# Designing a minibinder against bacterial protein archease

Target, bacterial protein archease: MPVEVLEHTAEVGLRARADSLESVLQELAAGLFSLITDPQTVQEREAWQVEVQADDLTALAVEWLNELLFLHARDGMLARRCAVHEAGGGRLRATVWGERFDPGRHPRGIEVKSATYHQARVEPSAGGWTAVVYLDV

Starting minibinder: DDIINVEIELPNGEIIEEEVELPSNVPIVTVYKRYRDSDGNLYKLFITAERDGDNIKVKIFIGIERRKKQ

Modelled complex:
């Protein structure tokens, strides 16, 4: 009998709460990179400026994380800190401070493949905002 | 912070302007954004600005996303 490749899908959810839309999006990014590595090992050696466009706030959050994952894959980007300068009107603009992955310095956490639209939401909540995004790991 | 204005000519001849801000606390910034030209072609735009002595070295990379079906 031939060998059969079985599919396995794992998900991890991020939930963030903050007093502003910009801050909740910042917290999602921080959560993402806390899964990828130990944030305390990441230094601020360079910056990435990122612009994201999407049709609604939930899509904006999902695409935000996917653009960060793309930069991680392309440049080895690890985020120590980020600032979301504006979010809304279908646009997100941010700066990420961090450095490129170095296997001698940065422990490997979870390999995150993508952020998904599955049950994703970004909505006002008591005194602020709540965002939930699930990750394909 | 240093501010650099960059003009980029896309493959279809369209010219776009991008303002790049290089923060004072790091020697290098990479600006990443996706762009759709007037013909509907999709690009990933990368602009890297790095301090090099008294100058700022700029590199531009354009990733072209292929259309699926015409």
């Amino acid at each position: 009998m031939p060998v059969e490749v079985l599919e396995h899908t794992a998900e991890v959810g991020l939930r963030a709460r903050a007093d502003s839309l910009e801050s909740v999006l910042q917290e999602l990014a921080a959560g993402l990179f806390s899964l990828i590595t130990d944030p305390q090992t990441v230094q601020e050696r360079e910056a990435w400026q990122v612009e994201v466009q999407a049709d609604d706030l939930t899509a904006l959050a999902v695409e935000w994380l996917n653009e960060l994952l793309f930069l991680h894959a392309r440049d080895g980007m690890l985020a120590r800190r980020c600032a979301v300068h504006e979010a809304g009107g279908g646009r997100l603009r941010a700066t990420v401070w961090g450095e490129r992955f170095d296997p001698g310095r940065h422990p490997r956490g979870i390999e995150v493949k993508s952020a998904t639209y599955h049950q994703a939401r970004v909505e006002p909540s008591a005194g602020g905002w709540t965002a939930v995004v699930y990750l394909d790991v | 912070d240093d501010i650099i204005n960059v003009e980029i000519e896309l493959p279809n001849g369209e010219i776009i302007e991008e303002e790049v801000e290089l923060p004072s606390n790091v020697p290098i910034v990479t600006v990443y954004k996706r762009y759709r030209d007037s013909d509907g072609n999709l690009y990933k735009l990368f602009i890297t600005a790095e301090r090099d002595g008294d100058n700022i070295k700029v590199k531009i990379f354009i990733g072209i996303e292929r259309r699926k079906k015409q």

All structures and outcomes here were computed, and none was measured experimentally.

## The central strand and its neighbours

V26R + T30W + V31A + F46L greatly reduced predicted binding, and no reliable complex emerged. In the starting design, binder Thr30 made backbone hydrogen bonds with target Ala47 and Gln49 and rested against Trp48. Tryptophan may have crowded this strand pairing, although the other substitutions also altered contact residues.

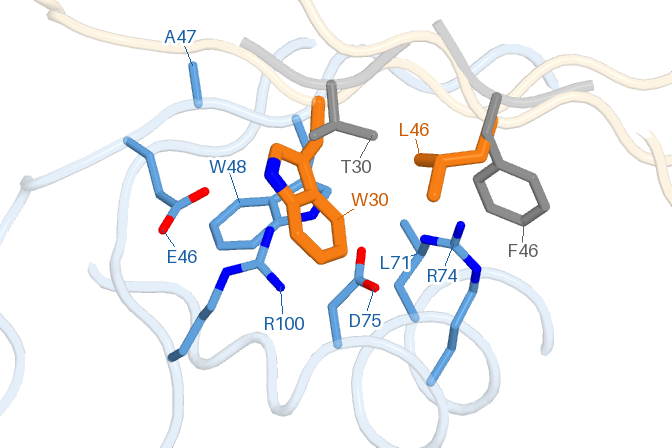
T30W and F46L overlaid on the earlier pose near target Trp48 and Arg74, with old side chains gray, new ones orange and target residues blue. Here and below, any dashes link polar atoms that lie close in one sampled model; only those that persist from model to model count as bonds in the text.

E21D + P27D + N55T + F61E improved predicted binding and became the incumbent. Binder Phe61 had only grazed target Arg74, whereas the negatively charged Glu61 formed a salt bridge with it, the likeliest source of the gain. Binder Asp21 kept the backbone hydrogen bond to target Gln49, and the other two substitutions added no contacts.

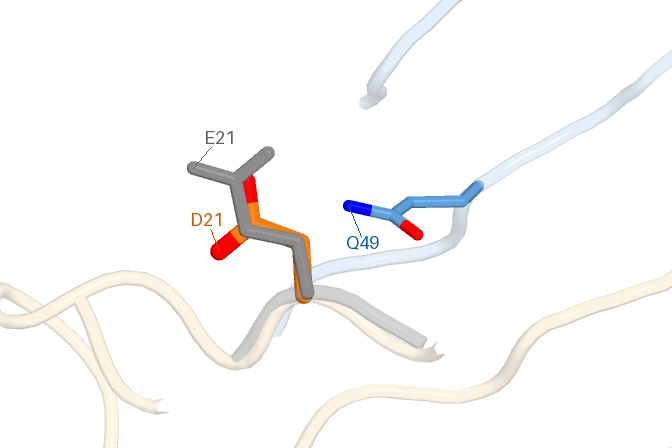
E21D beside target Gln49.

I28V + V29I + F46H + E61D ranked far lower. Each new side chain kept its predecessor's partners, but binder Asp21 lost its hydrogen bond to target Gln49, and binder Tyr32 lost those to target Glu51 and Glu67. Even modest substitutions apparently disturbed bonds elsewhere.

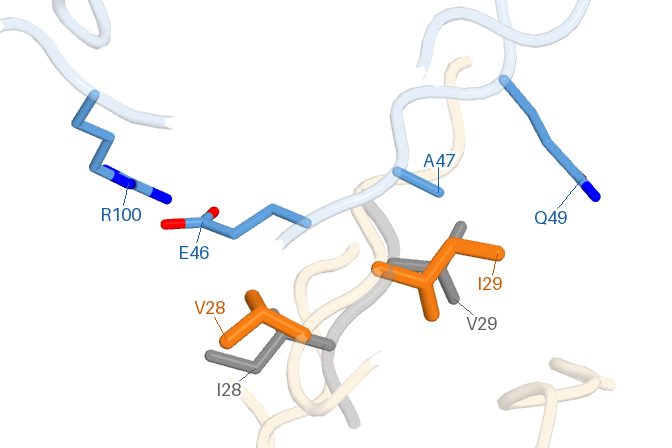
I28V and V29I near target Glu46, Ala47 and Gln49.

Predicted affinity was much lower with T30M + K33M + K44R + E61K, which had no dependable pose. Binder Met33 could not replace lysine's salt bridge to target Glu51, and binder Lys61 would have brought positive charge toward target Arg74.

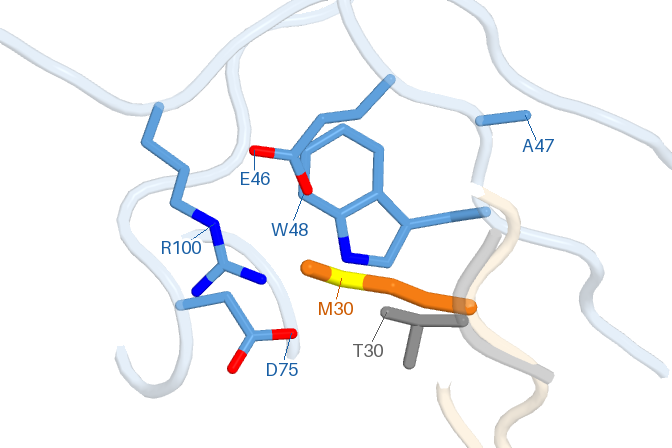
T30M overlaid on the earlier pose near target Ala47 and Trp48.

V26L + T30A + R34S + K44E was predicted to be very harmful, and the binder could not be placed with confidence. Alanine offered less surface than binder Thr30 to target Trp48 and generally favors strands less. Serine also removed the charge that paired binder Arg34 with target Glu67.

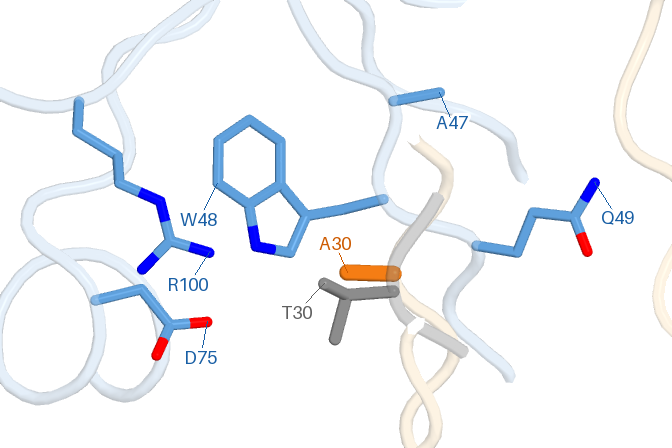
T30A overlaid on the earlier pose near target Ala47, Trp48 and Gln49.

## Contacts with the target's helical residues

D27Q + I28S + V29A + Y32W ranked far below the incumbent. Binder Trp32 retained tyrosine's contacts with target Glu67, Phe70 and Leu71 but lost the backbone bond to Glu51, and binder Ala29 scarcely reached target Ala47. New hydrogen bonds from binder Gln27 and Ser28 to target Arg45 and Glu46, respectively, evidently did not compensate.

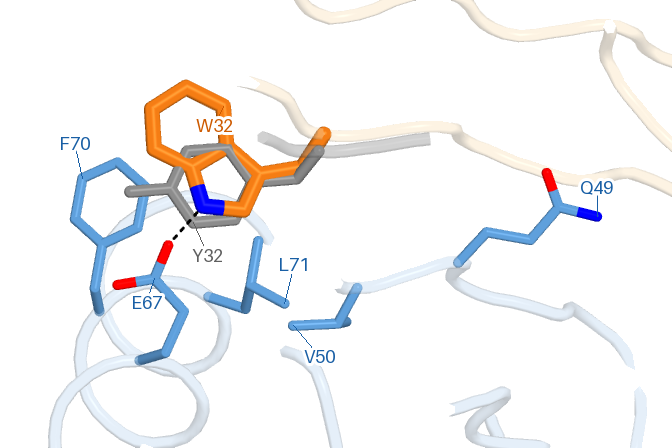
Y32W near target Glu67, Phe70 and Leu71.

D21N + R34H + F46W + E61D was predicted to impair binding severely. Binder Trp46, like phenylalanine, lay against target Phe70 and Arg74. However, binder His34 lost the salt bridge to target Glu67, while binder Asn21 and Tyr32 lost backbone bonds to target Gln49 and Glu51, respectively.

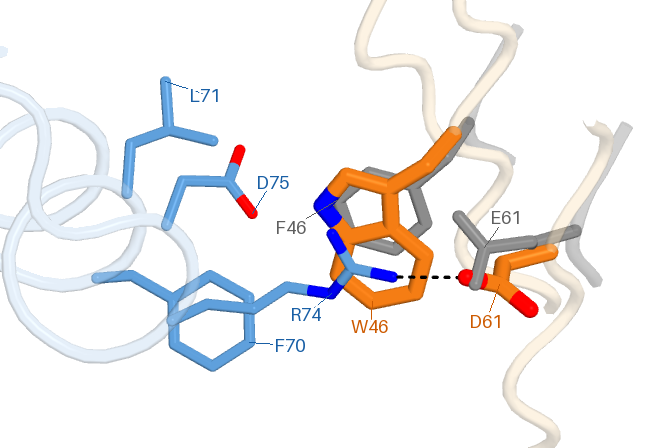
F46W and E61D near target Phe70 and Arg74.

With D21N + D27S + R34S + E61D, predicted binding was reduced. The shorter binder Asp61 still paired with target Arg74, but the same backbone bonds were lost, and binder Ser34 made no lasting contact. The drop was smaller than in the previous variant, perhaps because binder Phe46 remained.

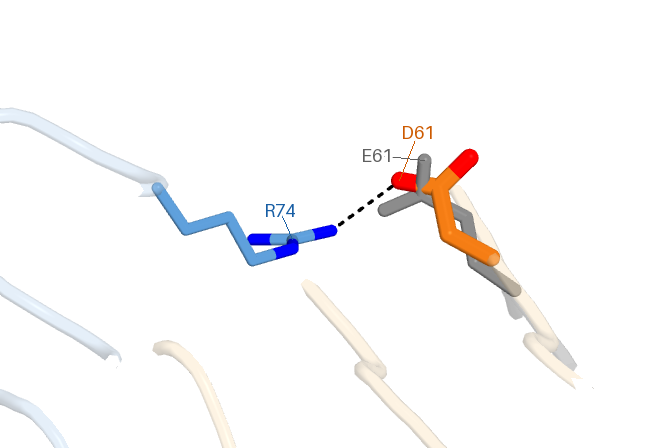
E61D beside target Arg74.

P23F + T30I + Y32H + F46W ranked much lower and yielded no trustworthy pose. Histidine probably covered target Phe70 and Leu71 less well than binder Tyr32, and isoleucine lacked the hydroxyl of binder Thr30, but neither effect was isolated.

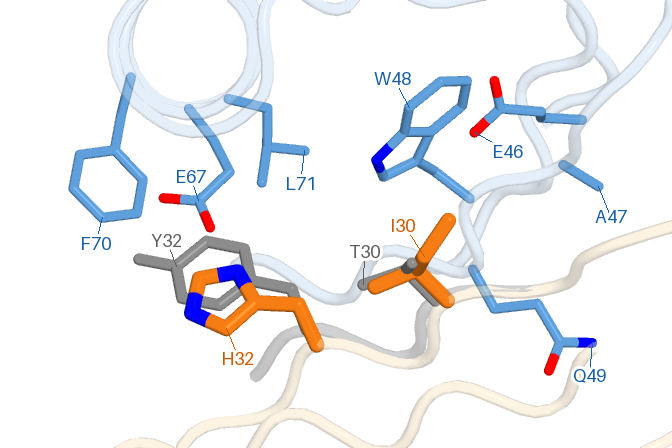
Y32H and T30I overlaid on the earlier pose near target Trp48, Glu67 and Phe70.

## The binder's loop and strand pairing

For D21E + N25F + V26I + F46V, predicted affinity was far lower. Binder Ile26 kept valine's contact with target Glu46 but not Arg45, and binder Phe25 found no stable partner. Binder Val46 and Lys44 both lost contact with target Phe70, suggesting that valine was too small to cover this patch.

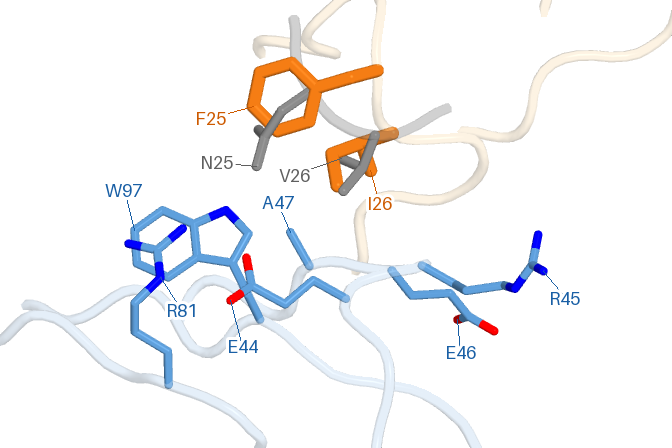
V26I and N25F near target Arg45, Glu46 and Trp97.

V26K + I28M + Y32L + K33E sharply reduced predicted binding. The binder moved to another site, where its Leu32 paired with the backbone of target Gly13 and Arg15, and its Glu33 formed salt bridges with target Arg15 and Arg17. At the original site, that glutamate would have faced the like charge of target Glu51.

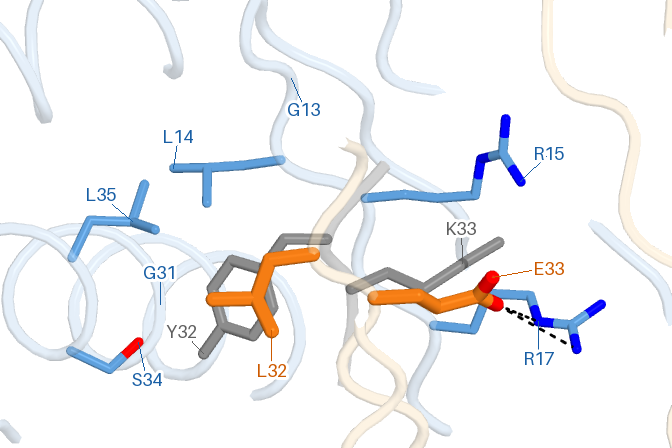
Y32L and K33E near target Leu14, Arg15 and Arg17, with the old binder overlaid on the new pose.

D27R + T30Y + Y32W + K33Q was predicted to be highly harmful, leaving the pose uncertain. Enlarging binder positions 30 and 32 together may have obstructed strand pairing, and neutral binder Gln33 could not form a salt bridge with target Glu51.

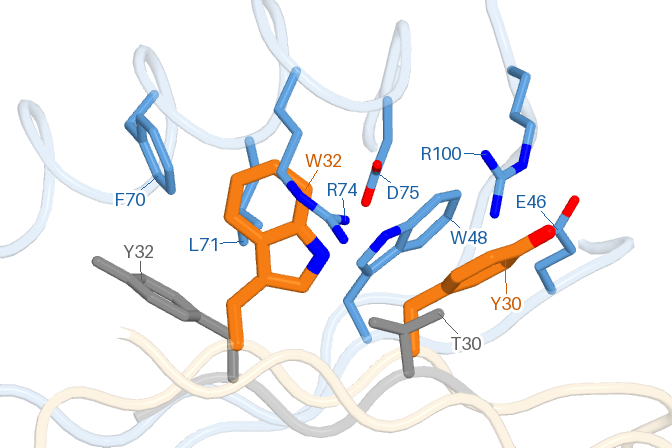
Y32W and T30Y overlaid on the earlier pose near target Trp48, Phe70 and Leu71.

D21W + V26A + R34H + K44E ranked lower. The binder gained contacts, including Trp21 against target Gln49 and a hydrogen bond from Asn25 to target Trp97. Losses apparently outweighed these: binder Ala26 left target Arg45, binder Glu44 only brushed target Phe70, and binder Tyr32 lost its backbone bond to target Glu51.

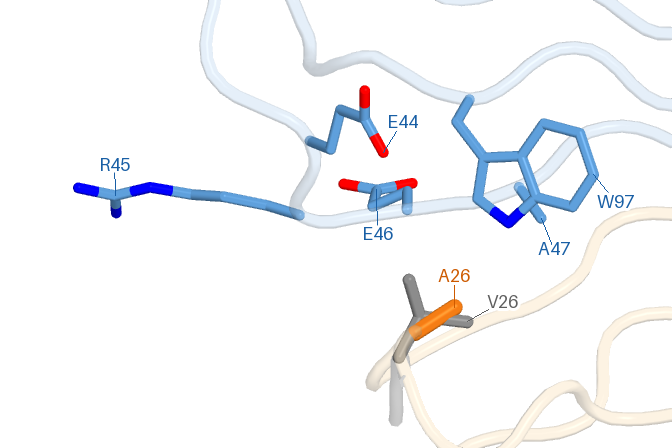
V26A near target Arg45, Glu46 and Ala47.

## Aromatic and charged contacts

Predicted binding fell steeply with T30M + Y32K + R34H + F46Y, and no convincing complex formed. Lysine removed the ring that binder Tyr32 laid against target Phe70 and Leu71. Binder Thr30 had also been replaced, as in several earlier variants without a reliable pose.

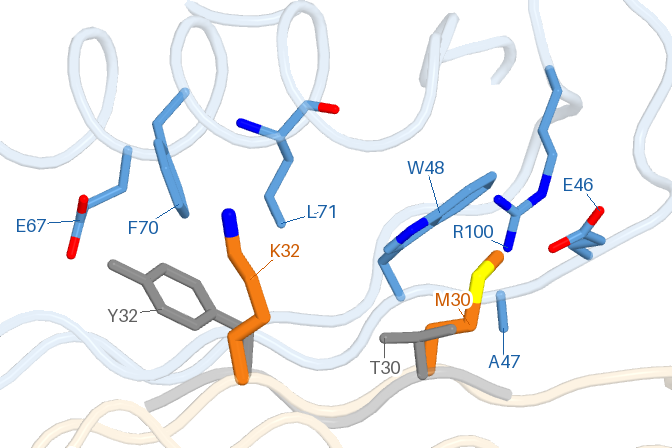
Y32K and T30M overlaid on the earlier pose near target Trp48, Phe70 and Leu71.

V29E + V31T + K33R + F46N ranked far lower, also without a dependable pose. Binder Arg33 preserved the positive charge, but three nonpolar side chains became polar. This plausibly weakened packing of the binder's valine positions on target Gln49, and of its position 46 on target Phe70.

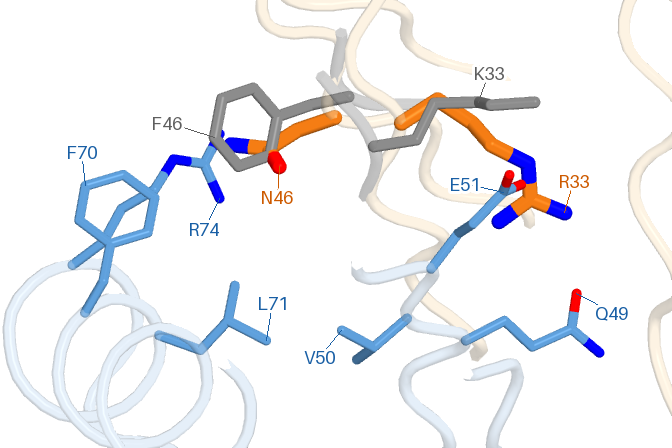
F46N and K33R overlaid on the earlier pose near target Glu51, Phe70 and Arg74.

N25H + V26N + K33N + K44I was predicted to impair binding greatly, and its placement was unresolved. Binder Asn26 replaced a nonpolar contact with target Arg45 and Glu46, while binder Asn33 lacked the charge to pair with target Glu51. Keeping binder Thr30, Tyr32 and Phe46 was thus not sufficient.

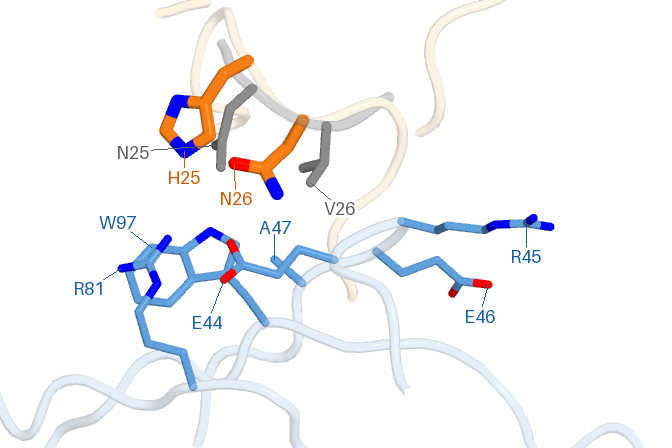
V26N and N25H overlaid on the earlier pose near target Arg45, Glu46 and Trp97.

Predicted affinity was lower for E18K + N25S + K33L + K59P. Binder Leu33 gave up the salt bridge to target Glu51, although binder Lys18 supplied a replacement. Binder Pro59 made no steady contact but may have disrupted its own strand, since proline lacks a backbone amide hydrogen.

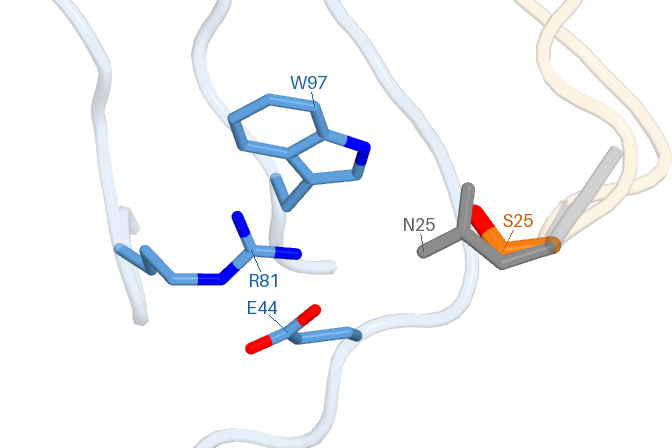
N25S near target Glu44, Arg81 and Trp97.

D21S + V26S + F46L + E61F ranked much lower. Binder Leu46 still touched target Phe70 and Arg74, but binder Phe61 traded the Arg74 salt bridge for packing alone. The serines lost the bond to target Gln49 and the packing on Arg45 and Glu46, so the cost was probably shared.

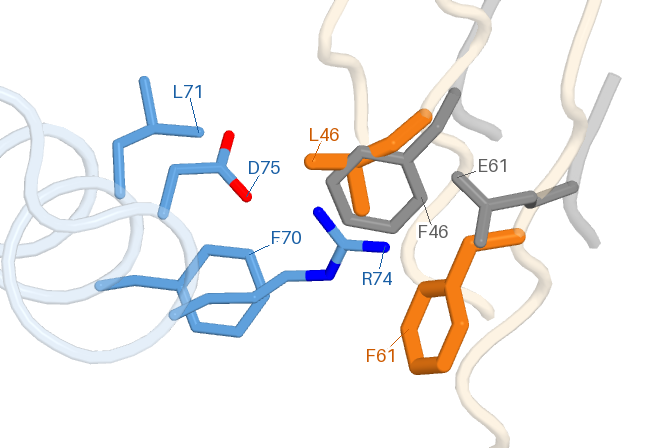
F46L and E61F near target Phe70 and Arg74.

## The loop and adjoining strands

E17L + L22F + P23E + I28K was predicted to be helpful and became the incumbent. Binder Pro23 had only skimmed target Trp97, whereas Glu23 packed against it and formed a hydrogen bond, a plausible source of the gain. Binder Lys28 kept isoleucine's contacts with target Glu46 and Ala47, despite approaching the like-charged Arg100. Binder Asp27 gained a backbone bond to target Arg45, and Val26 took over from Val29 in packing on target Ala47. Binder Leu17 and Phe22 made no steady target contact.

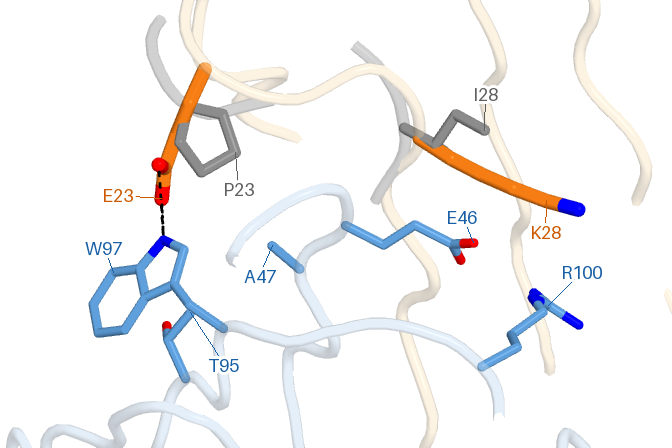
I28K and P23E near target Glu46, Trp97 and Arg100.

## What the target favors

The best design, with a confidently predicted interface, combined E21D + P27D + N55T + F61E with E17L + L22F + P23E + I28K.

Final sequence: DDIINVEIELPNGEIILEEVDFESNVDKVTVYKRYRDSDGNLYKLFITAERDGDTIKVKIEIGIERRKKQ

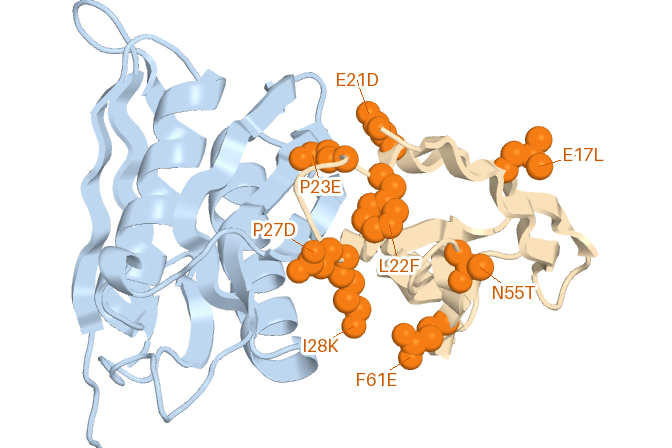
The final complex, with the target pale blue, the binder pale orange and side chains differing from the start as orange spheres.

The predictions favored a binder whose residues 27 to 32 paired backbone to backbone with target Arg45, Ala47, Gln49 and Glu51. They favored compact threonine at binder position 30 against target Trp48, with valines at 26, 29 and 31. Binder Tyr32 supplied a ring for target Phe70 and Leu71 and a hydrogen bond to Glu67, while binder Phe46 and Lys44 also covered Phe70.

Around this core, the favored binder had positive Lys33 opposite target Glu51, negative Glu61 opposite target Arg74, Glu23 against target Trp97, and Asp21 bonded to target Gln49.

The predictions argued against replacing binder Thr30, Tyr32 or Phe46, removing the charges at 33 and 61, or gaining peripheral contacts at the expense of strand pairing. Because substitutions always came in groups, each single-position preference remained an inference.